# Minibinder substitutions against an E. coli gp53-like domain

A histidine sits on a strand of the gp53-like domain-containing protein from Escherichia coli, beside a patch of aliphatic and aromatic side chains. An 86-residue helical minibinder is modelled over this site. All structures and changes in binding here are predictions, not measurements.

Target sequence: MLLQWGHGSVQATNATVSFKKPFNVTPFIVLPHKITADHRYVTSVNYTQTGFSLYGWSGNGTANNIDSYTYLALGI

Starting binder: SNKKEKYAEVMYVVFKIIGEKFGLSEKEIKEISEAAKEFVLEHFGEDAEKEILSNVDKAVKRLEKNGYGKEARRIKREVKKIMKNQ

The predicted pose of the binder on its target:
């Protein structure tokens, strides 16, 4: 069982985020968070052993820049 | 505030159930569950319900897809209980 935590920044509406260490299988959960004072959020999708896709959204559900983010991931 | 505490408790339980399934020691289960709770308390606000529940749903679906249906059902049940409590 491997717990990984990370943070970063990207000026784009989507990004590929790499784990510091690969999981043995695709992780069970990748809990992302956008660092913002605004009503905006991020989602984590397309998990692999080595990373995931991160997408930024406005409060109304349209594409928005990610800017700054953190995540917590759990797998084996 | 009590909403953030509920969100933190939700993620505590999600990580706990997963850790139990994969045979972590009680100490290790506590460590990963506390890490999840602290992550939520540090980063999520009072209006983060949709974000938290969306992430739970993704974890549940991934557990179901990989043959861990019992754990997925237990997570759904426990999360529902936490979110209904005042």
């Amino acid at each position: 069982m491997l717990l990984q935590w990370g943070h970063g920044s990207v000026q784009a509406t989507n990004a590929t985020v790499s784990f510091k260490k690969p999981f043995n299988v695709t992780p069970f959960i990748v809990l992302p968070h956008k660092i913002t004072a605004d009503h905006r959020y991020v989602t984590s999708v397309n998990y692999t052993q080595t990373g995931f896709s991160l997408y930024g959204w406005s409060g109304n559900g349209t594409a928005n820049n990610i800017d700054s983010y953190t995540y917590l991931a759990l797998g084996i | 505030s009590n909403k953030k505490e509920k969100y933190a408790e939700v993620m505590y339980v999600v990580f706990k159930i997963i850790g139990e399934k994969f045979g972590l020691s009680e100490k290790e289960i506590k460590e990963i569950s506390e890490a999840a709770k602290e992550f939520v308390l540090e980063h999520f606000g009072e209006d983060a319900e949709k974000e938290i529940l969306s992430n739970v749903d993704k974890a549940v679906k991934r557990l179901e897809k990989n043959g861990y249906g019992k754990e997925a059902r237990r997570i759904k049940r426990e999360v529902k209980k936490i979110m209904k409590n005042q």

Each mutant is built from and compared with the template, the best design so far. Substitutions are always in the binder.

## I18E + F44L

Ile18 lies against target Phe28 and Leu74, and loop residue Phe44 against target Leu31 and His33. This mutant is predicted to lose much of its affinity. It cannot be placed reliably, perhaps because Glu18 brings charge to a nonpolar patch.

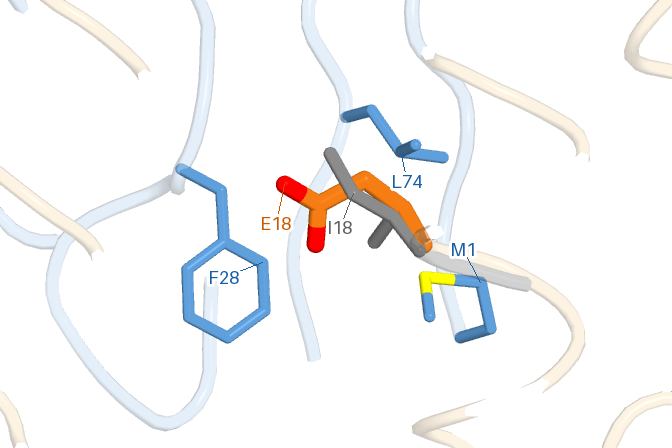
I18E overlaid on the template's pose near target Met1, Phe28 and Leu74, with the old side chain gray, the new orange and target residues blue. Dashes in these pictures mark polar contacts in a single prediction; the description keeps to bonds found in a majority of the models.

## A35K + S54H

Ala35 in helix 2 grazes target Leu3 and Leu72, while Ser54 makes no lasting contact. The computed verdict is a probable improvement, and this becomes the template. Lys35 lies along target Leu3, Trp5 and Leu72, and His54 stays clear. Lysine's long hydrocarbon stem likely covers surface that alanine cannot reach.

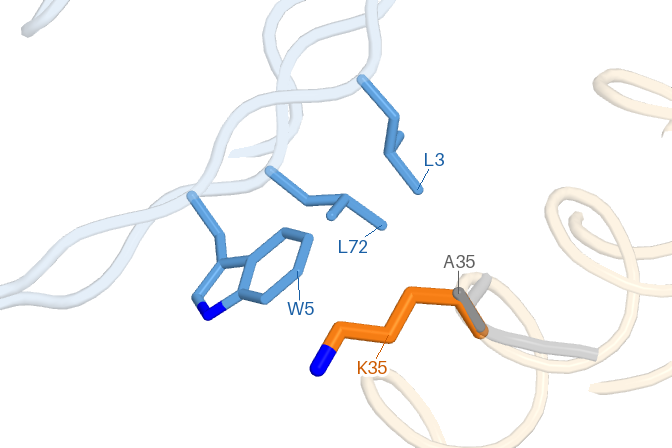
A35K with target Leu3, Trp5 and Leu72.

## F44L + N55D + K58V

Phe44 touches target Leu31 and His33, Asn55 meets target Leu31, and Lys58 hydrogen-bonds to the target's Ser44 backbone. Calculations indicate that the substitutions strongly disfavor complex formation. Leu44 only brushes His33, and Val58 trades the bond for contact with target Tyr47. Asp55 puts a charge against Leu31, another plausible cost.

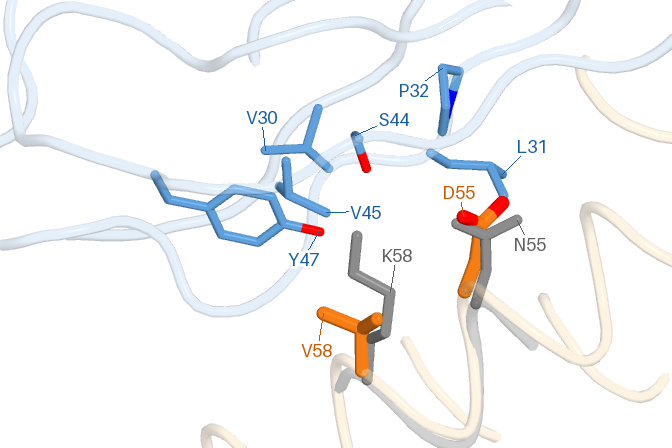
N55D and K58V near target Leu31, Ser44 and Tyr47.

## K21M + N55S

Lys21 in helix 1 has no stable partner, and Asn55 in helix 3 rests on target Leu31. The pair is predicted to strengthen binding greatly and is carried forward. Met21 reaches target Phe28, while Ser55 fits against target Ile29 and Leu31 and hydrogen-bonds to the target's Val30 backbone. Both nonpolar coverage and a small, well-placed hydroxyl may contribute.

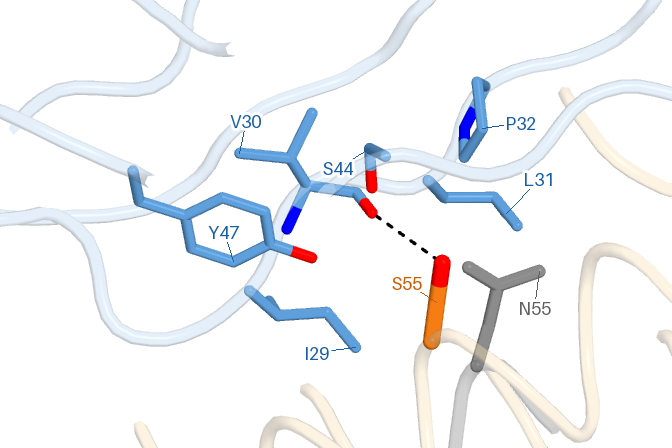
N55S with target Ile29, Val30 and Leu31.

## F15S + I32N + V40L

Phe15 spans target Leu3, Ile29, Leu72 and Leu74. Ile32 also meets Leu74, and Val40 skims target Leu31. These substitutions make for a much worse binder in the model. Leu40 gains contact with Leu31 and Leu72, but Ser15 only brushes target Met1 and Leu74, and Asn32 moves to Met1. The polar replacements probably leave the hydrophobic patch poorly covered.

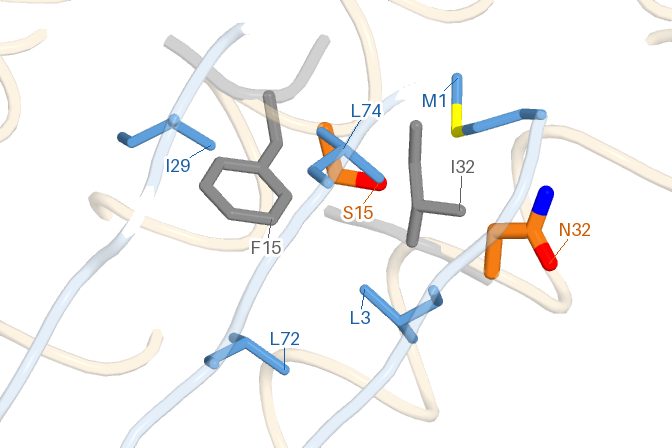
F15S and I32N near target Met1, Leu3, Ile29, Leu72 and Leu74.

## F15A + A36Y + S55D

Phe15 covers the target's hydrophobic patch, Ala36 grazes target Leu72, and Ser55 bonds to the target's Val30 backbone. The mutant is expected to lose a great deal of affinity. No dependable complex emerges, so a cavity at 15, crowding at 36 and buried charge at 55 are only candidate causes.

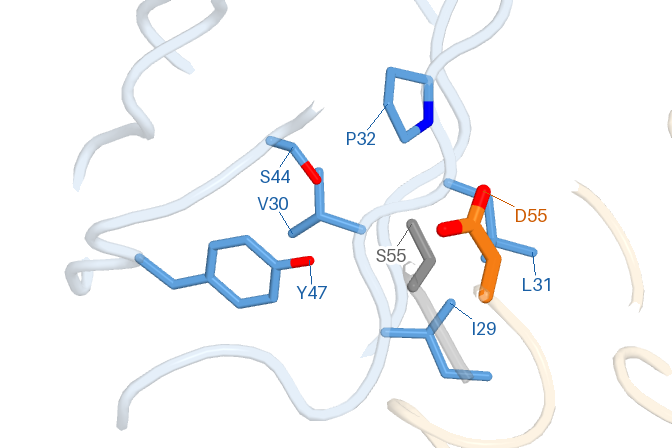
S55D near target Ile29, Val30 and Leu31.

## E31K + H43N + A48S

Glu31 has no lasting target contact. His43 touches target His33 and Thr70, its backbone hydrogen-bonding to His33, which Ala48 just reaches. The calculations point to a probable improvement, and the template takes all three. Lys31 remains free, Asn43 keeps both neighbors without the backbone bond, and Ser48 hydrogen-bonds to His33. That new bond may explain the gain, though it is not tested alone.

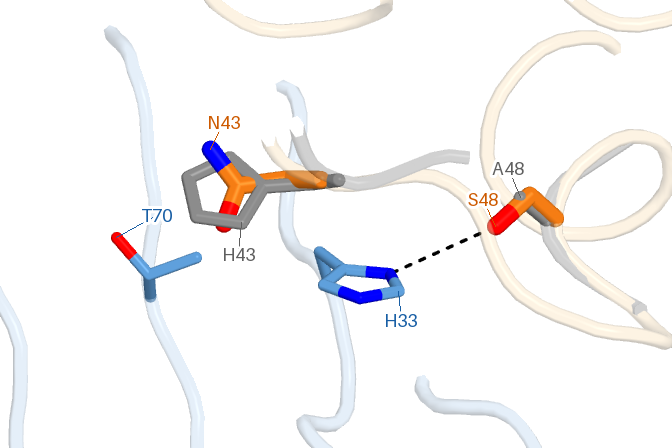
H43N and A48S with target His33 and Thr70.

## I32E + S48D + E51Q

Ile32 contacts target Leu3 and Leu74, and Ser48 bonds to target His33. Glu51 hydrogen-bonds to His33 and the target backbone at Lys34 and Val42, and lies against target Tyr41. The changes are computed to disfavor the complex strongly. Its geometry is uncertain, but charge among the leucines and a disturbed polar network are both plausible causes.

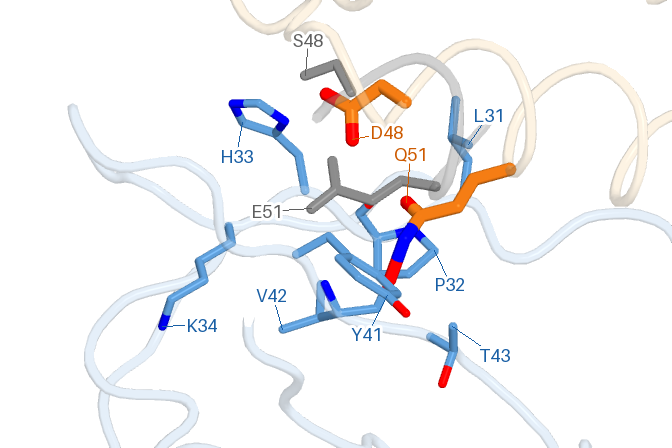
E51Q and S48D near target His33, Lys34, Tyr41 and Val42.

## F39V + N43Q + E51I

Phe39 bridges target Leu31, His33, Thr70, Tyr71 and Leu72. Asn43 touches His33 and Thr70, and Glu51 holds its hydrogen-bond network. Binding is predicted to weaken sharply. The binder shifts, with Val39 keeping only Leu31 and His33, Gln43 bonding to the target's Lys34 backbone, and Ile51 meeting target Thr43. Losing both the ring and the carboxylate likely outweighs the new bond.

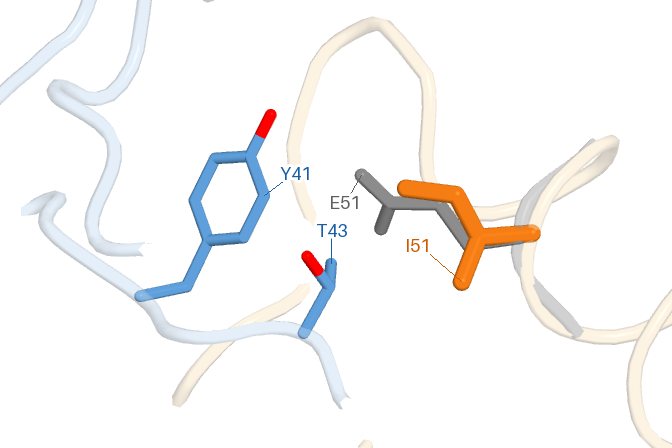
E51I near target Tyr41 and Thr43, with the old binder overlaid on the new pose.

## N43A + L63I

Asn43 rests against target His33 and Thr70, and Leu63 grazes target Phe28. The modelled result is a much worse binder. Ala43 leaves Thr70 but bonds to His33 through its backbone, and Ile63 still grazes Phe28. Binder Ser48 loses its His33 bond, hinting at a disturbed loop, though the contacts do not fully explain so large a drop.

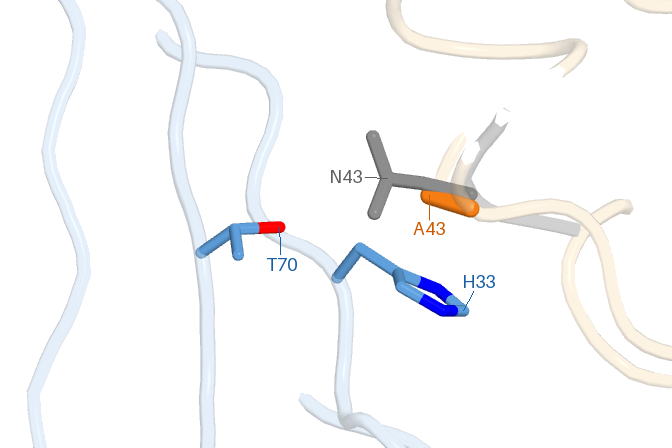
N43A with target His33 and Thr70.

## F22R + V40A + E51I

Phe22 covers target Met1, Phe28 and Ile76, Val40 skims target Leu31, and Glu51 bonds to target His33 and nearby backbone. This mutant is expected to lose much affinity. Arg22 keeps the same neighbors but brings them a charge, and Ala40 loses contact. Ile51 touches target Pro32 and Tyr41, but its side chain cannot hydrogen-bond, probably a major cost.

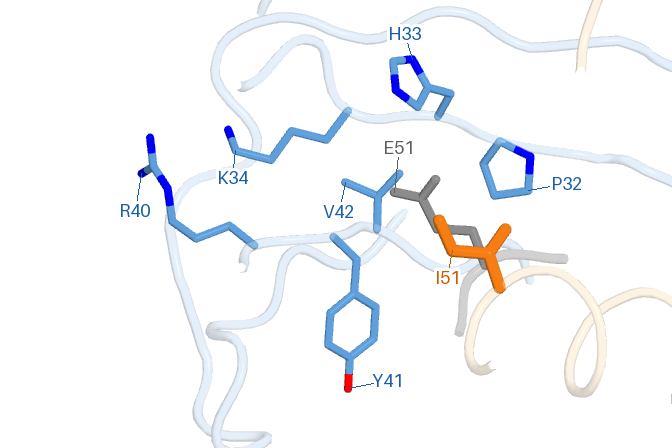
E51I near target Pro32, His33, Lys34, Tyr41 and Val42.

## H54K + S55I

In this template His54 touches target Thr43, and Ser55 sits against target Ile29 and Leu31, bonded to the target's Val30 backbone. The forecast is a probable impairment, and a large one. The binder moves, Lys54 loses contact, and Ile55 only brushes its surroundings. The spot seems too tight for a branched side chain, which also lacks the hydroxyl.

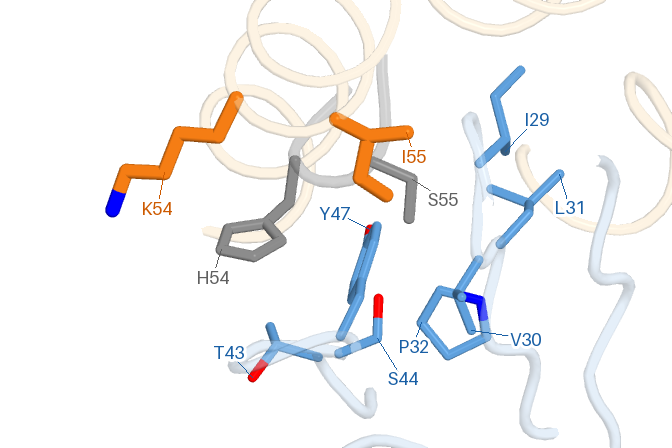
S55I and H54K near target Ile29, Val30, Leu31 and Thr43.

## A36W + E51Q

Ala36 just reaches target Leu72, while Glu51 bonds to target His33 and the Lys34 and Val42 backbone. Calculations indicate that the pair strongly disfavors complex formation. No trustworthy arrangement results. Tryptophan may not fit, and glutamine swaps an accepting oxygen for a donor group, which could break the network.

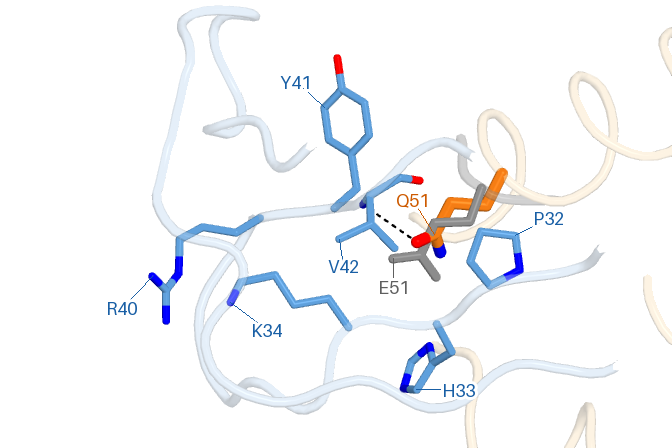
E51Q near target His33, Lys34 and Val42.

## K50V + K58W

Lys50 lies on target Tyr41 and bonds to the target's Gly59 backbone, and Lys58 now lies along target Val45 and Tyr47. Binding is predicted to weaken greatly. Val50 keeps Tyr41 without the bond, Trp58 adds target Asn46, and binder Phe39 and Glu46 lose contacts. Bulk at 58 may unsettle the fit, but the cause is unclear.

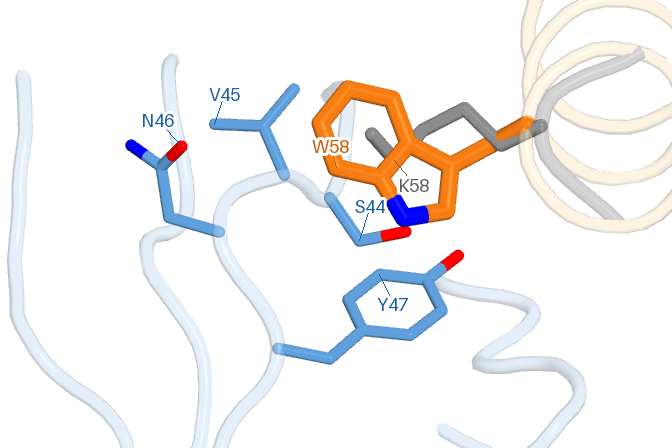
K58W with target Val45, Asn46 and Tyr47.

## E46L + D47M + H54Y

Loop residue Glu46 touches target Asp38 and His39, Asp47 bonds to target His39 and the Arg40 backbone, and His54 meets target Thr43. The model gives an essentially unchanged binder, so the template stays. Leu46 keeps its neighbors, Met47 lies across target His39, Arg40, Tyr41 and Gly59, and Tyr54 adds target Val45. New packing may offset the lost bonds, including that from binder Lys50 to Gly59.

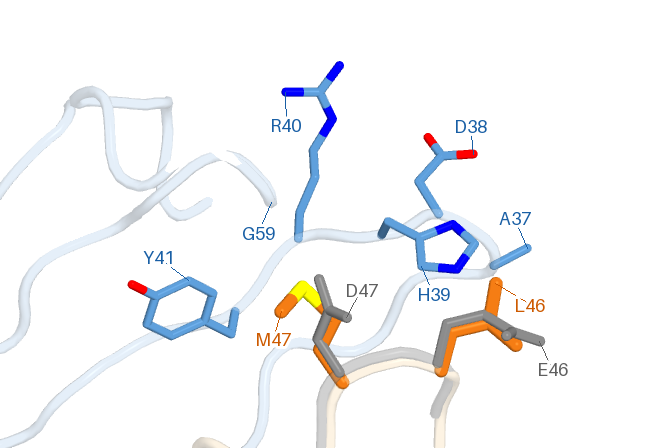
D47M and E46L near target Asp38, His39, Arg40, Tyr41 and Gly59.

## G45L + E46G + L63T

Gly45 grazes target His33, Glu46 touches target Asp38 and His39, and Leu63 skims target Phe28. This mutant is expected to keep about the template's affinity and is not adopted. Leu45 meets target Thr36, Gly46 forms a backbone-to-backbone bond with it, and Thr63 still skims Phe28. The loop appears able to exchange one set of contacts for another.

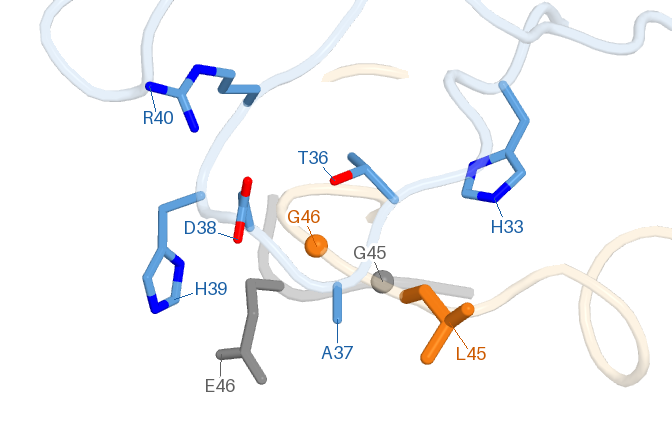
E46G and G45L near target His33, Thr36, Asp38 and His39.

## What the target wants from a binder

The best design carries K21M + E31K + A35K + H43N + A48S + S54H + N55S. It is predicted to bind far better than the start, with a confidently modelled interface.

Final binder: SNKKEKYAEVMYVVFKIIGEMFGLSEKEIKKISEKAKEFVLENFGEDSEKEILHSVDKAVKRLEKNGYGKEARRIKREVKKIMKNQ

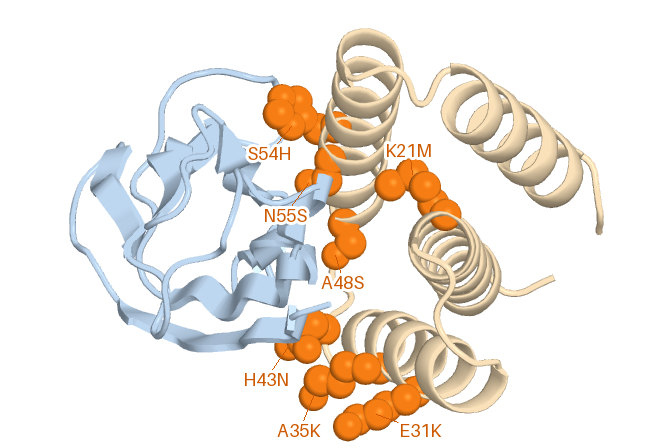
The final complex, with the target pale blue, the binder pale orange and side chains that differ from the start as orange spheres.

Every mutant combines substitutions, so individual roles are inferred. The predictions favor hydrophobic cover from binder Phe15, Ile18, Met21, Phe22, Ile32 and Phe39 over target Phe28, Ile29 and the surrounding leucines, extended toward target Trp5 by the stem of Lys35. Around target His33 they favor polar partners: Asn43, Ser48 and especially Glu51, whose replacement always accompanies a large predicted loss. Position 55 appears to need a small side chain that can bond to the target's Val30 backbone, as serine does.

The predictions argue against charged or small residues in the hydrophobic cover, large rings at 36, aspartate or isoleucine at 55, and valine or tryptophan in place of Lys58. Binder positions 45 to 47 look more tolerant, though the changes tried there bring no predicted gain.